# Mutations in a minibinder against an HTH marR-type domain-containing protein

Target, HTH marR-type domain-containing protein: MADAEAPLAAIRSLPSWLLGRAAARGRALVADALAAEGMKMWHHVVLSAVRDLAPVAQADLGRSVGLDPKDLVGVLNDLQSAGLVLREPDPRDRRKNAVSLTDEGARLLTRCEKAAREANDELLAPLSPPERDRFMALLIRVSGTEA

Starting binder: MSSFERFLERELEELEEFRDYLLRYVEERGAPPRELEAVLELFAEEAADAVRDADDVPNSDDDQLRAVERAKRRVAEIFADLRREVEEYRRRRQ

Computed backbone of the complex, before any changes:
């Protein structure tokens, strides 16, 4: 028989495989934490962008989050129906709508941010604080997201 | 094609590529029964991730819901193809 090594050790030891597994685990943990708040991942992405950019024209918001106009409208319809955002005429161009956060949207987003932080703490739980700092530094370099 | 449809298609393409990679691995190296089971388990993990990613896509309107359900059916089909190929490999090596 083969050695006691785990099956498929060559594949399972690739950095790209390991990064993929960690990403999938992180996404699942965050998605579960957001679902407990009644929030889907993409709605959270858009709501967070509204908080950061408001008041923001829909076209600018779509470019910021990388969504087609139709997809963005769908997400915004869901968020508005839930009382989390408002769409009003843009003061800079009244032919367009500006999107902003409601008080309930802000409160929900605060809860979601806390839940997401806790989910990421769980992801990194096997690492000591110094190990987390080093891991984050290495991830930033490898992912190409330095700054 | 919408941003969410492109996302779903990319997930499916990556899963198909991984299936093809695993099948090449098996054919080129040979795989004992224990490794064939590991191939199926490893792919099951990736398939489950793809299903979870699809469930995260907004699905409030009927077209979005159908696209999500179509993607999930496709994941199951890709996995069934892998199982079929692994079983055929196993039979050839008996």
């Amino acid at each position: 028989m083969a050695d006691a090594e785990a099956p498929l050790a060559a594949i399972r030891s690739l950095p790209s495989w390991l990064l993929g597994r960690a990403a999938a685990r992180g996404r699942a943990l965050v998605a579960d934490a957001l679902a407990a708040e009644g929030m889907k991942m993409w709605h959270h992405v858009v709501l967070s962008a509204v908080r950061d950019l408001a008041p923001v024209a829909q076209a600018d918001l779509g470019r910021s989050v990388g969504l087609d106009p139709k997809d963005l409208v769908g997400v915004l319809n869901d968020l508005q129906s839930a009382g989390l955002v408002l769409r009003e005429p843009d003061p800079r161009d009244r032919r367009k709508n500006a999107v902003s956060l409601t008080d309930e949207g802000a409160r929900l987003l605060t809860r979601c941010e806390k839940a997401a932080r806790e989910a990421n703490d769980e992801l990194l739980a096997p690492l000591s604080p110094p190990e987390r700092d080093r891991f984050m530094a290495l991830l930033i370099r490898v992912s190409g997201t330095e700054a | 094609m919408s941003s969410f449809e492109r996302f779903l298609e990319r997930e499916l393409e990556e899963l198909e590529e991984f299936r093809d990679y695993l099948l090449r691995y098996v054919e080129e190296r040979g795989a004992p029964p224990r490794e064939l089971e590991a191939v199926l388990e490893l792919f099951a993990e990736e398939a489950a991730d793809a299903v979870r990613d699809a469930d995260d896509v907004p699905n409030s309107d009927d077209d979005q819901l159908r696209a999500v359900e179509r993607a999930k059916r496709r994941v199951a089909e890709i996995f069934a193809d892998l199982r079929r190929e692994v079983e055929e490999y196993r039979r050839r090596r008996q």

None of these binders has been made or assayed; all structures and binding effects are computed predictions.

## Trial 1: Phe4 to Leu, Tyr25 to Pro, Leu42 to Arg

In the starting binder, the first reference, Phe4 rests against target Trp42, Leu67, Asp71 and Val75, Tyr25 against target Leu8 and Ile11, and Leu42 against target Leu8 and Trp17. Predicted binding is much weaker, with no reliable placement. Proline may disrupt the first helix, and arginine brings charge to a nonpolar patch.

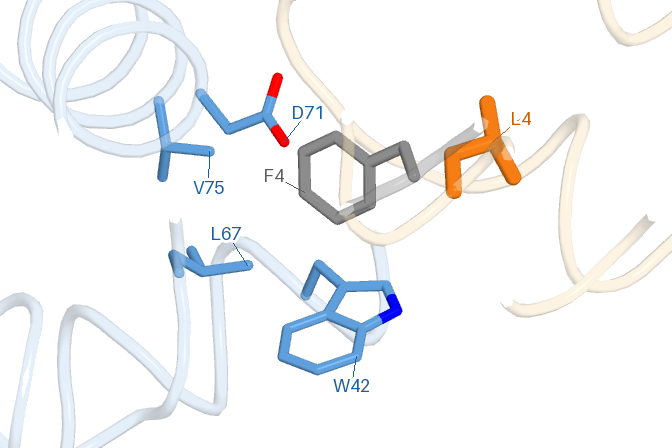
Phe4 (gray) to Leu (orange), overlaid on the reference pose, with target Trp42, Leu67, Asp71 and Val75 in blue. Each close-up shows one of several predicted models, with close polar atoms joined by dashes; the text follows the consensus of the predictions, so the two can differ.

## Trial 2: Ser2 to Gly, Leu22 to Phe, Glu35 to Asp

Binder Ser2 grazes target Asp68 and Asp71, Leu22 grazes target Ile11, and Glu35 contacts target Pro7. The modelled interaction gets weaker. Binder Phe22 meets target Ile11 more fully and the other contacts persist, leaving the loss unexplained.

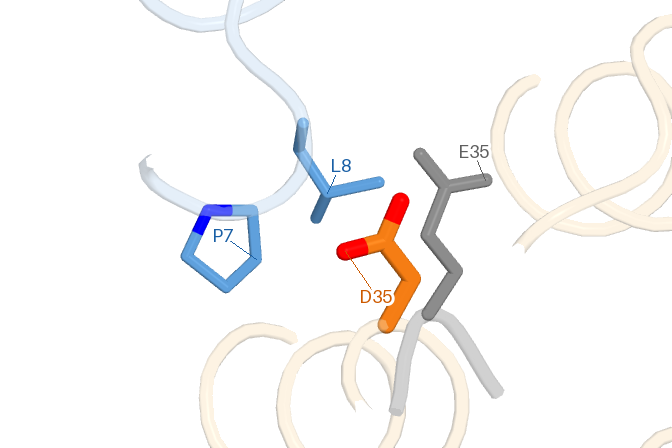
Glu35 to Asp, with target Pro7 and Leu8.

## Trial 3: Ser2 to Asn, Ser3 to Gly, Leu42 to Ile

Binder Ser3 hydrogen-bonds to target Asp68 and Asp71, which Ser2 only brushes; Leu42 contacts target Leu8 and Trp17. The predicted loss is large, and the pose is uncertain. Glycine and β-branched isoleucine may destabilize their helices.

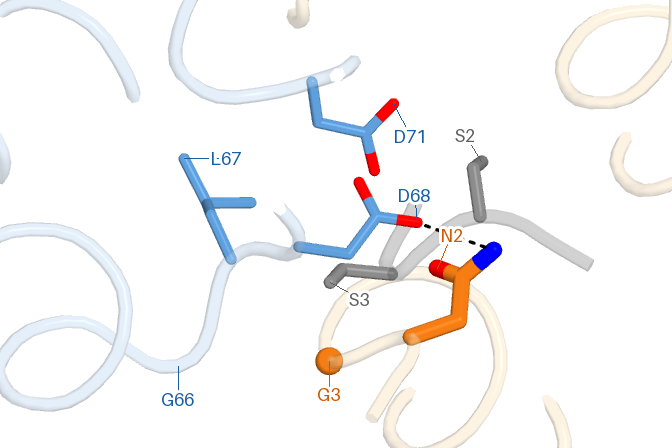
Ser3 to Gly and Ser2 to Asn, with target Leu67, Asp68 and Asp71.

## Trial 4: Ser60 to Lys

Ser60, in a binder loop, hydrogen-bonds to target Asp78. The mutation is computed to be strongly unfavorable, and no dependable complex emerges. Lysine might be expected to suit an aspartate, so the contacts offer no clear explanation.

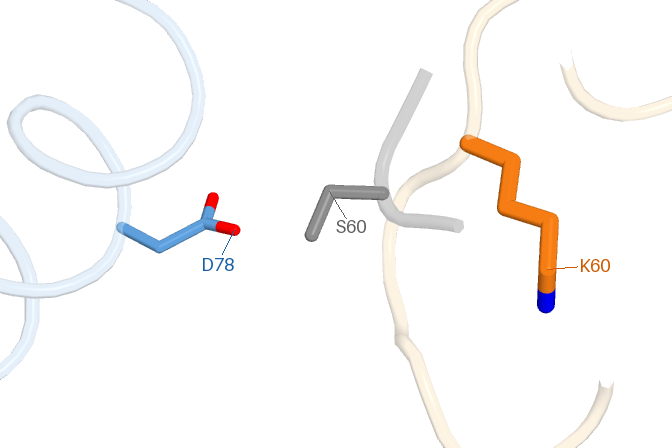
Ser60 to Lys, overlaid on the reference pose, with target Asp78.

## Trial 5: Arg34 to Tyr, Glu46 to Met, Asp55 to Glu

Along the binder's second helix, Arg34 contacts target Pro7, Glu46 forms a salt bridge with target Arg21, and Asp55's backbone hydrogen-bonds to target Lys40. Predicted binding is stronger, and this variant becomes the reference. Tyr34 and Glu55 retain their predecessors' contacts, Met46 has no stable partner, and the binder loop gains contacts with target Gly74 and Val75. Aromatic rings pack well against proline, so Tyr34 may contribute.

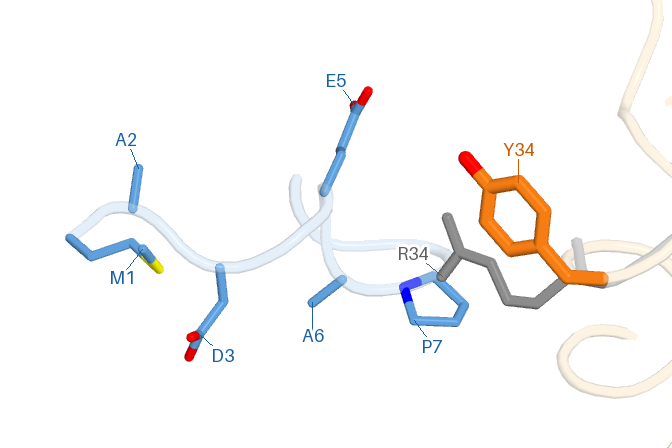
Arg34 to Tyr, with target Glu5, Ala6 and Pro7.

## Trial 6: Val57 to Leu

Binder loop residue Val57 lightly touches target Lys40. The variant is predicted to bind more tightly, and Leu57 is kept. It only skims target Lys40 and Trp42, while binder Ser3 gains hydrogen bonding to target Asp68, suggesting an indirect benefit.

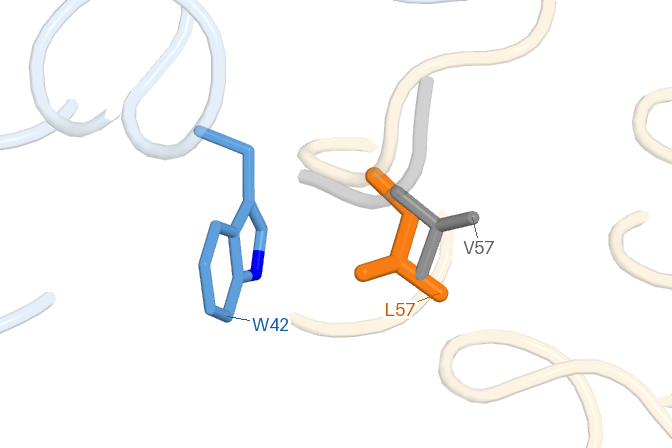
Val57 to Leu, with target Trp42.

## Trial 7: Met46 to His, Glu55 to Trp, Asp56 to Trp

In this reference, Met46 lies against target Arg21, Glu55's backbone bonds to target Lys40, and Asp56 grazes target Ala31 and Lys40. The modelled interaction gets far weaker, without a credible pose. Adjacent tryptophans may crowd the helix end.

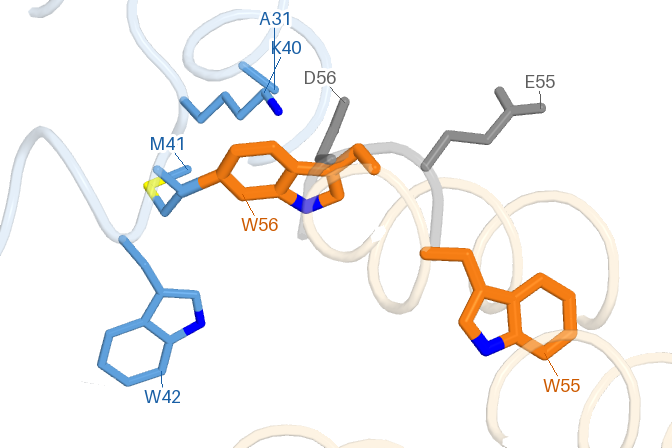
Asp56 to Trp and Glu55 to Trp, with target Ala31, Lys40, Met41 and Trp42.

## Trial 8: Phe18 to Tyr, Val39 to Phe, Leu57 to Gly

Binder Phe18 contacts target Trp17, Val39 contacts target Leu8, and Leu57 skims target Lys40 and Trp42. A large predicted loss follows, with placement unresolved. The bigger side chains may not fit, and glycine may loosen the loop.

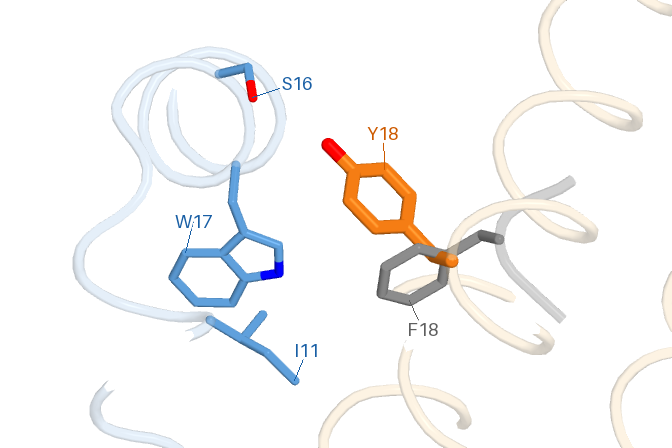
Phe18 to Tyr, with target Ile11, Ser16 and Trp17.

## Trial 9: Ser3 to Met, Phe4 to Trp, Leu22 to Phe

Binder Ser3 bonds to target Asp68 and Asp71, Phe4 occupies the patch around target Trp42, and Leu22 brushes target Ile11. Together the mutations are computed to be highly unfavorable. No trustworthy pose results, possibly because the binder's N-terminus becomes too bulky.

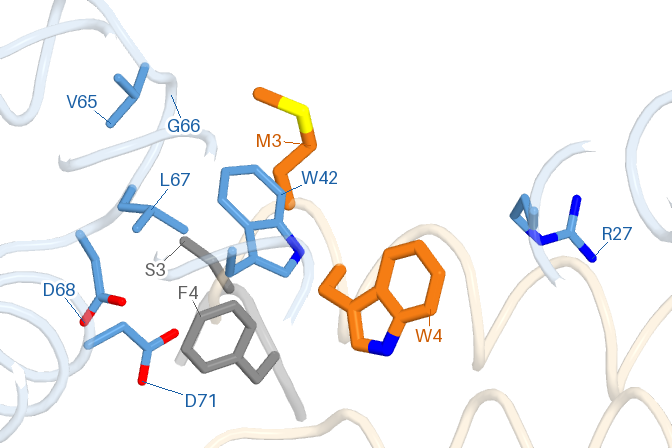
Phe4 to Trp and Ser3 to Met, overlaid on the reference pose, with target Trp42, Leu67, Asp68 and Asp71.

## Trial 10: Phe4 to Val, Arg52 to Asn, Ser60 to Asn

Binder Phe4 covers the target's Trp42 patch, Arg52 contacts target Ala28 and pairs with target Asp32, and Ser60 bonds to target Asp78. Predicted binding is far weaker. Val4 loses target Trp42, Leu67 and Val75, and Asn52 loses its partners, although Asn60 keeps its bond. Reduced nonpolar packing and the missing salt bridge are plausible causes.

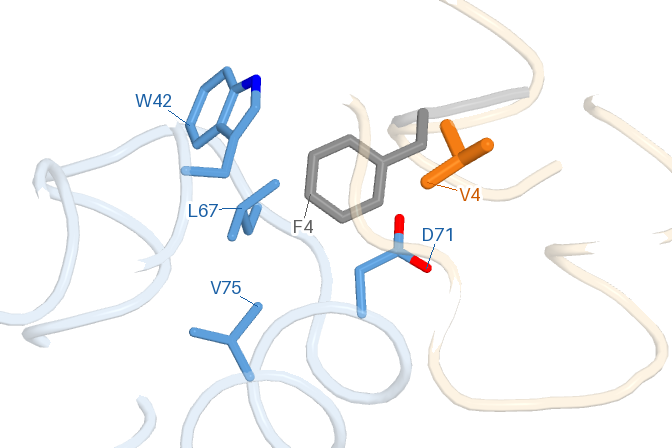
Phe4 to Val, with target Trp42, Leu67, Asp71 and Val75.

## Trial 11: Phe4 to Gln, Tyr21 to Glu, Asp53 to Ala

Binder Phe4 sits on the target's Trp42 patch, Tyr21 contacts target Ile11, and Asp53 pairs with target Arg27. The variant is predicted to bind much more weakly, in no well-defined orientation. Polar replacements probably suit the nonpolar surfaces poorly, and alanine cannot form a salt bridge.

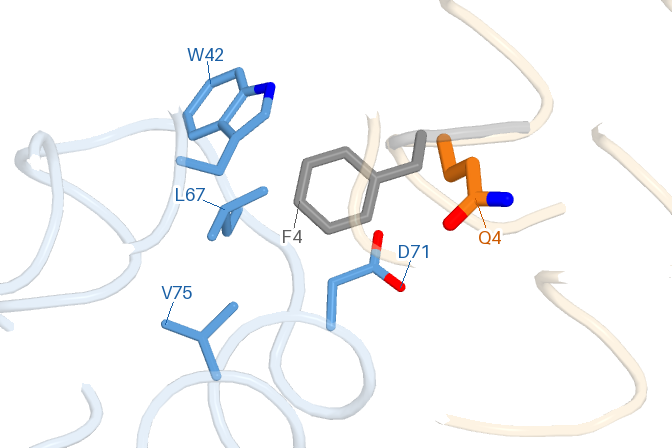
Phe4 to Gln, with target Trp42, Leu67, Asp71 and Val75.

## Trial 12: Phe4 to Trp, Leu42 to Ala, Asp63 to Pro

Binder Phe4 meets the target's Trp42 patch, Leu42 contacts target Leu8 and Trp17, and Asp63 grazes target Lys70. The modelled interaction gets much weaker. Trp4 keeps the same packing partners, but Ala42 hardly reaches the target and binder Val39 loses target Leu8. Poorer packing there, or proline in the third helix, may be responsible.

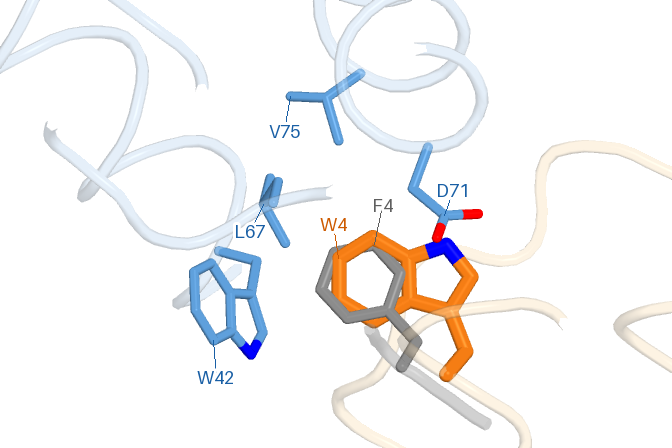
Phe4 to Trp, with target Trp42, Leu67, Asp71 and Val75.

## Trial 13: Tyr21 to Leu, Gly30 to Asn, Asp61 to Ser

Binder Tyr21 contacts target Ile11, Gly30 has no lasting partner, and Asp61 brushes target Lys70. Predicted binding is essentially unchanged, and the reference stays. Leu21 still meets target Ile11, suggesting that an aliphatic side chain suffices.

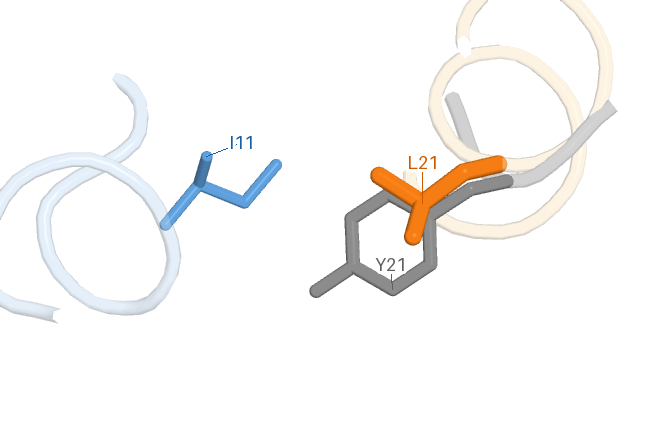
Tyr21 to Leu, with target Ile11.

## Trial 14: Tyr34 to Arg

Binder Tyr34 lies against target Pro7. Restoring arginine brings a predicted loss. Arg34 scarcely reaches the proline, and distant contacts with target Asp71 and Val75 disappear. This isolated reversal supports a contribution from tyrosine in trial 5, probably through ring packing.

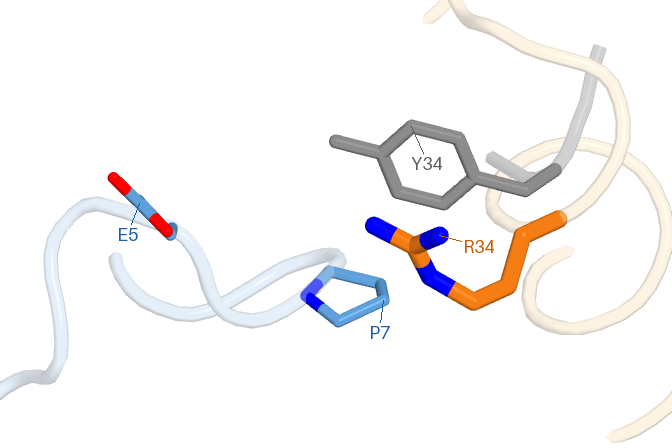
Tyr34 to Arg, with target Glu5 and Pro7.

## Trial 15: Glu35 to Trp, Glu45 to Gln, Pro58 to Leu

Binder Glu35 contacts target Pro7 and Leu8, Glu45 pairs with target Arg21, and Pro58 nestles against target Trp42, His43 and Val75. The combination is computed to be very unfavorable, and the binder cannot be placed reliably. Losing a salt bridge and proline's rigidity could both matter.

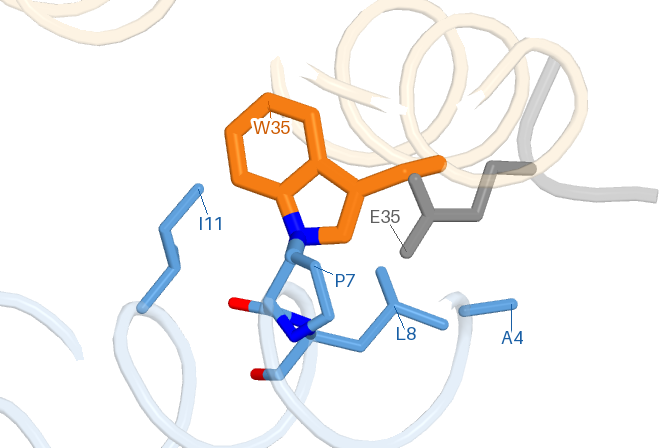
Glu35 to Trp, with target Pro7, Leu8 and Ile11.

## Trial 16: Phe7 to Met, Tyr21 to Phe, Ser60 to Tyr

Binder Phe7 has no consistent target contact, Tyr21 touches target Ile11, and Ser60 bonds to target Asp78. The result is a predicted gain, and all three mutations are kept. Met7 reaches target Trp42, Phe21 retains target Ile11, and Tyr60 trades its old bond for one to target Asp71, lying against that residue and target Gly74. Broader packing may explain the gain, though no mutation is isolated.

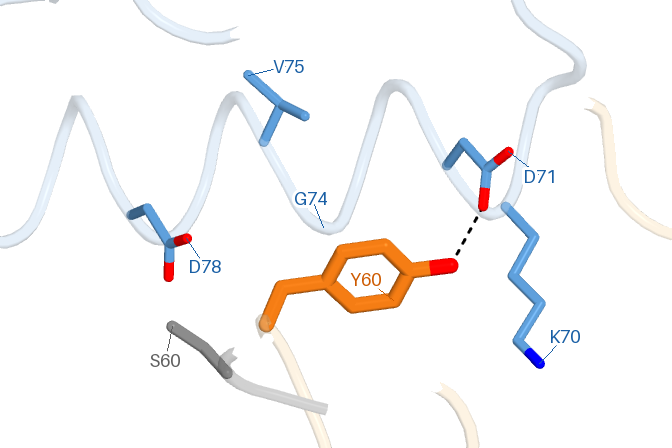
Ser60 to Tyr, with target Asp71, Gly74 and Asp78.

## The final design and what the predictions favor

The best design comes from trial 16: MSSFERMLERELEELEEFRDFLLRYVEERGAPPYELEAVLELFAEMAADAVRDAEDLPNYDDDQLRAVERAKRRVAEIFADLRREVEEYRRRRQ

It carries Phe7 to Met, Tyr21 to Phe, Arg34 to Tyr, Glu46 to Met, Asp55 to Glu, Val57 to Leu and Ser60 to Tyr. Its predicted binding is far stronger than the starting binder's, and its pose is modelled with confidence.

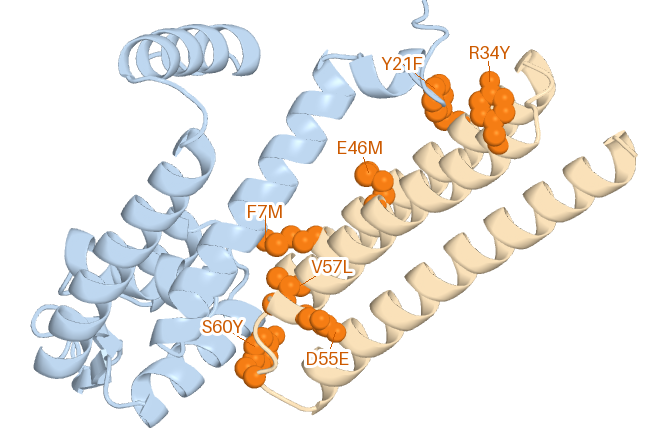
The final complex, with the target pale blue, the binder pale orange and side chains differing from the start as orange spheres.

The predictions favor covering two largely nonpolar target surfaces. Around target Trp42, Leu67 and Val75, the binder uses aromatic Phe4, flexible Met7 and rigid Pro58, with leucine preferred to valine at position 57. Around target Pro7, Leu8, Ile11 and Trp17, it uses the rings of Tyr25 and Tyr34, aliphatic Ala38, Val39 and Leu42, and a hydrophobic residue at position 21.

Polar contacts complete the modelled interface. Acidic binder residues Glu45 and Asp49 pair with target Arg21, and binder Asp53 with target Arg27. The binder's small Ser3 hydrogen-bonds to target Asp68 and Asp71, and its Tyr60 also bonds to the latter.

The predictions disfavor lysine at binder position 60 and arginine at 34. Less certainly, because the evidence comes from combined mutations, they disfavor replacing binder Ser3, Phe4 or Leu42, introducing proline into helices, and placing tryptophans at binder positions 55 and 56.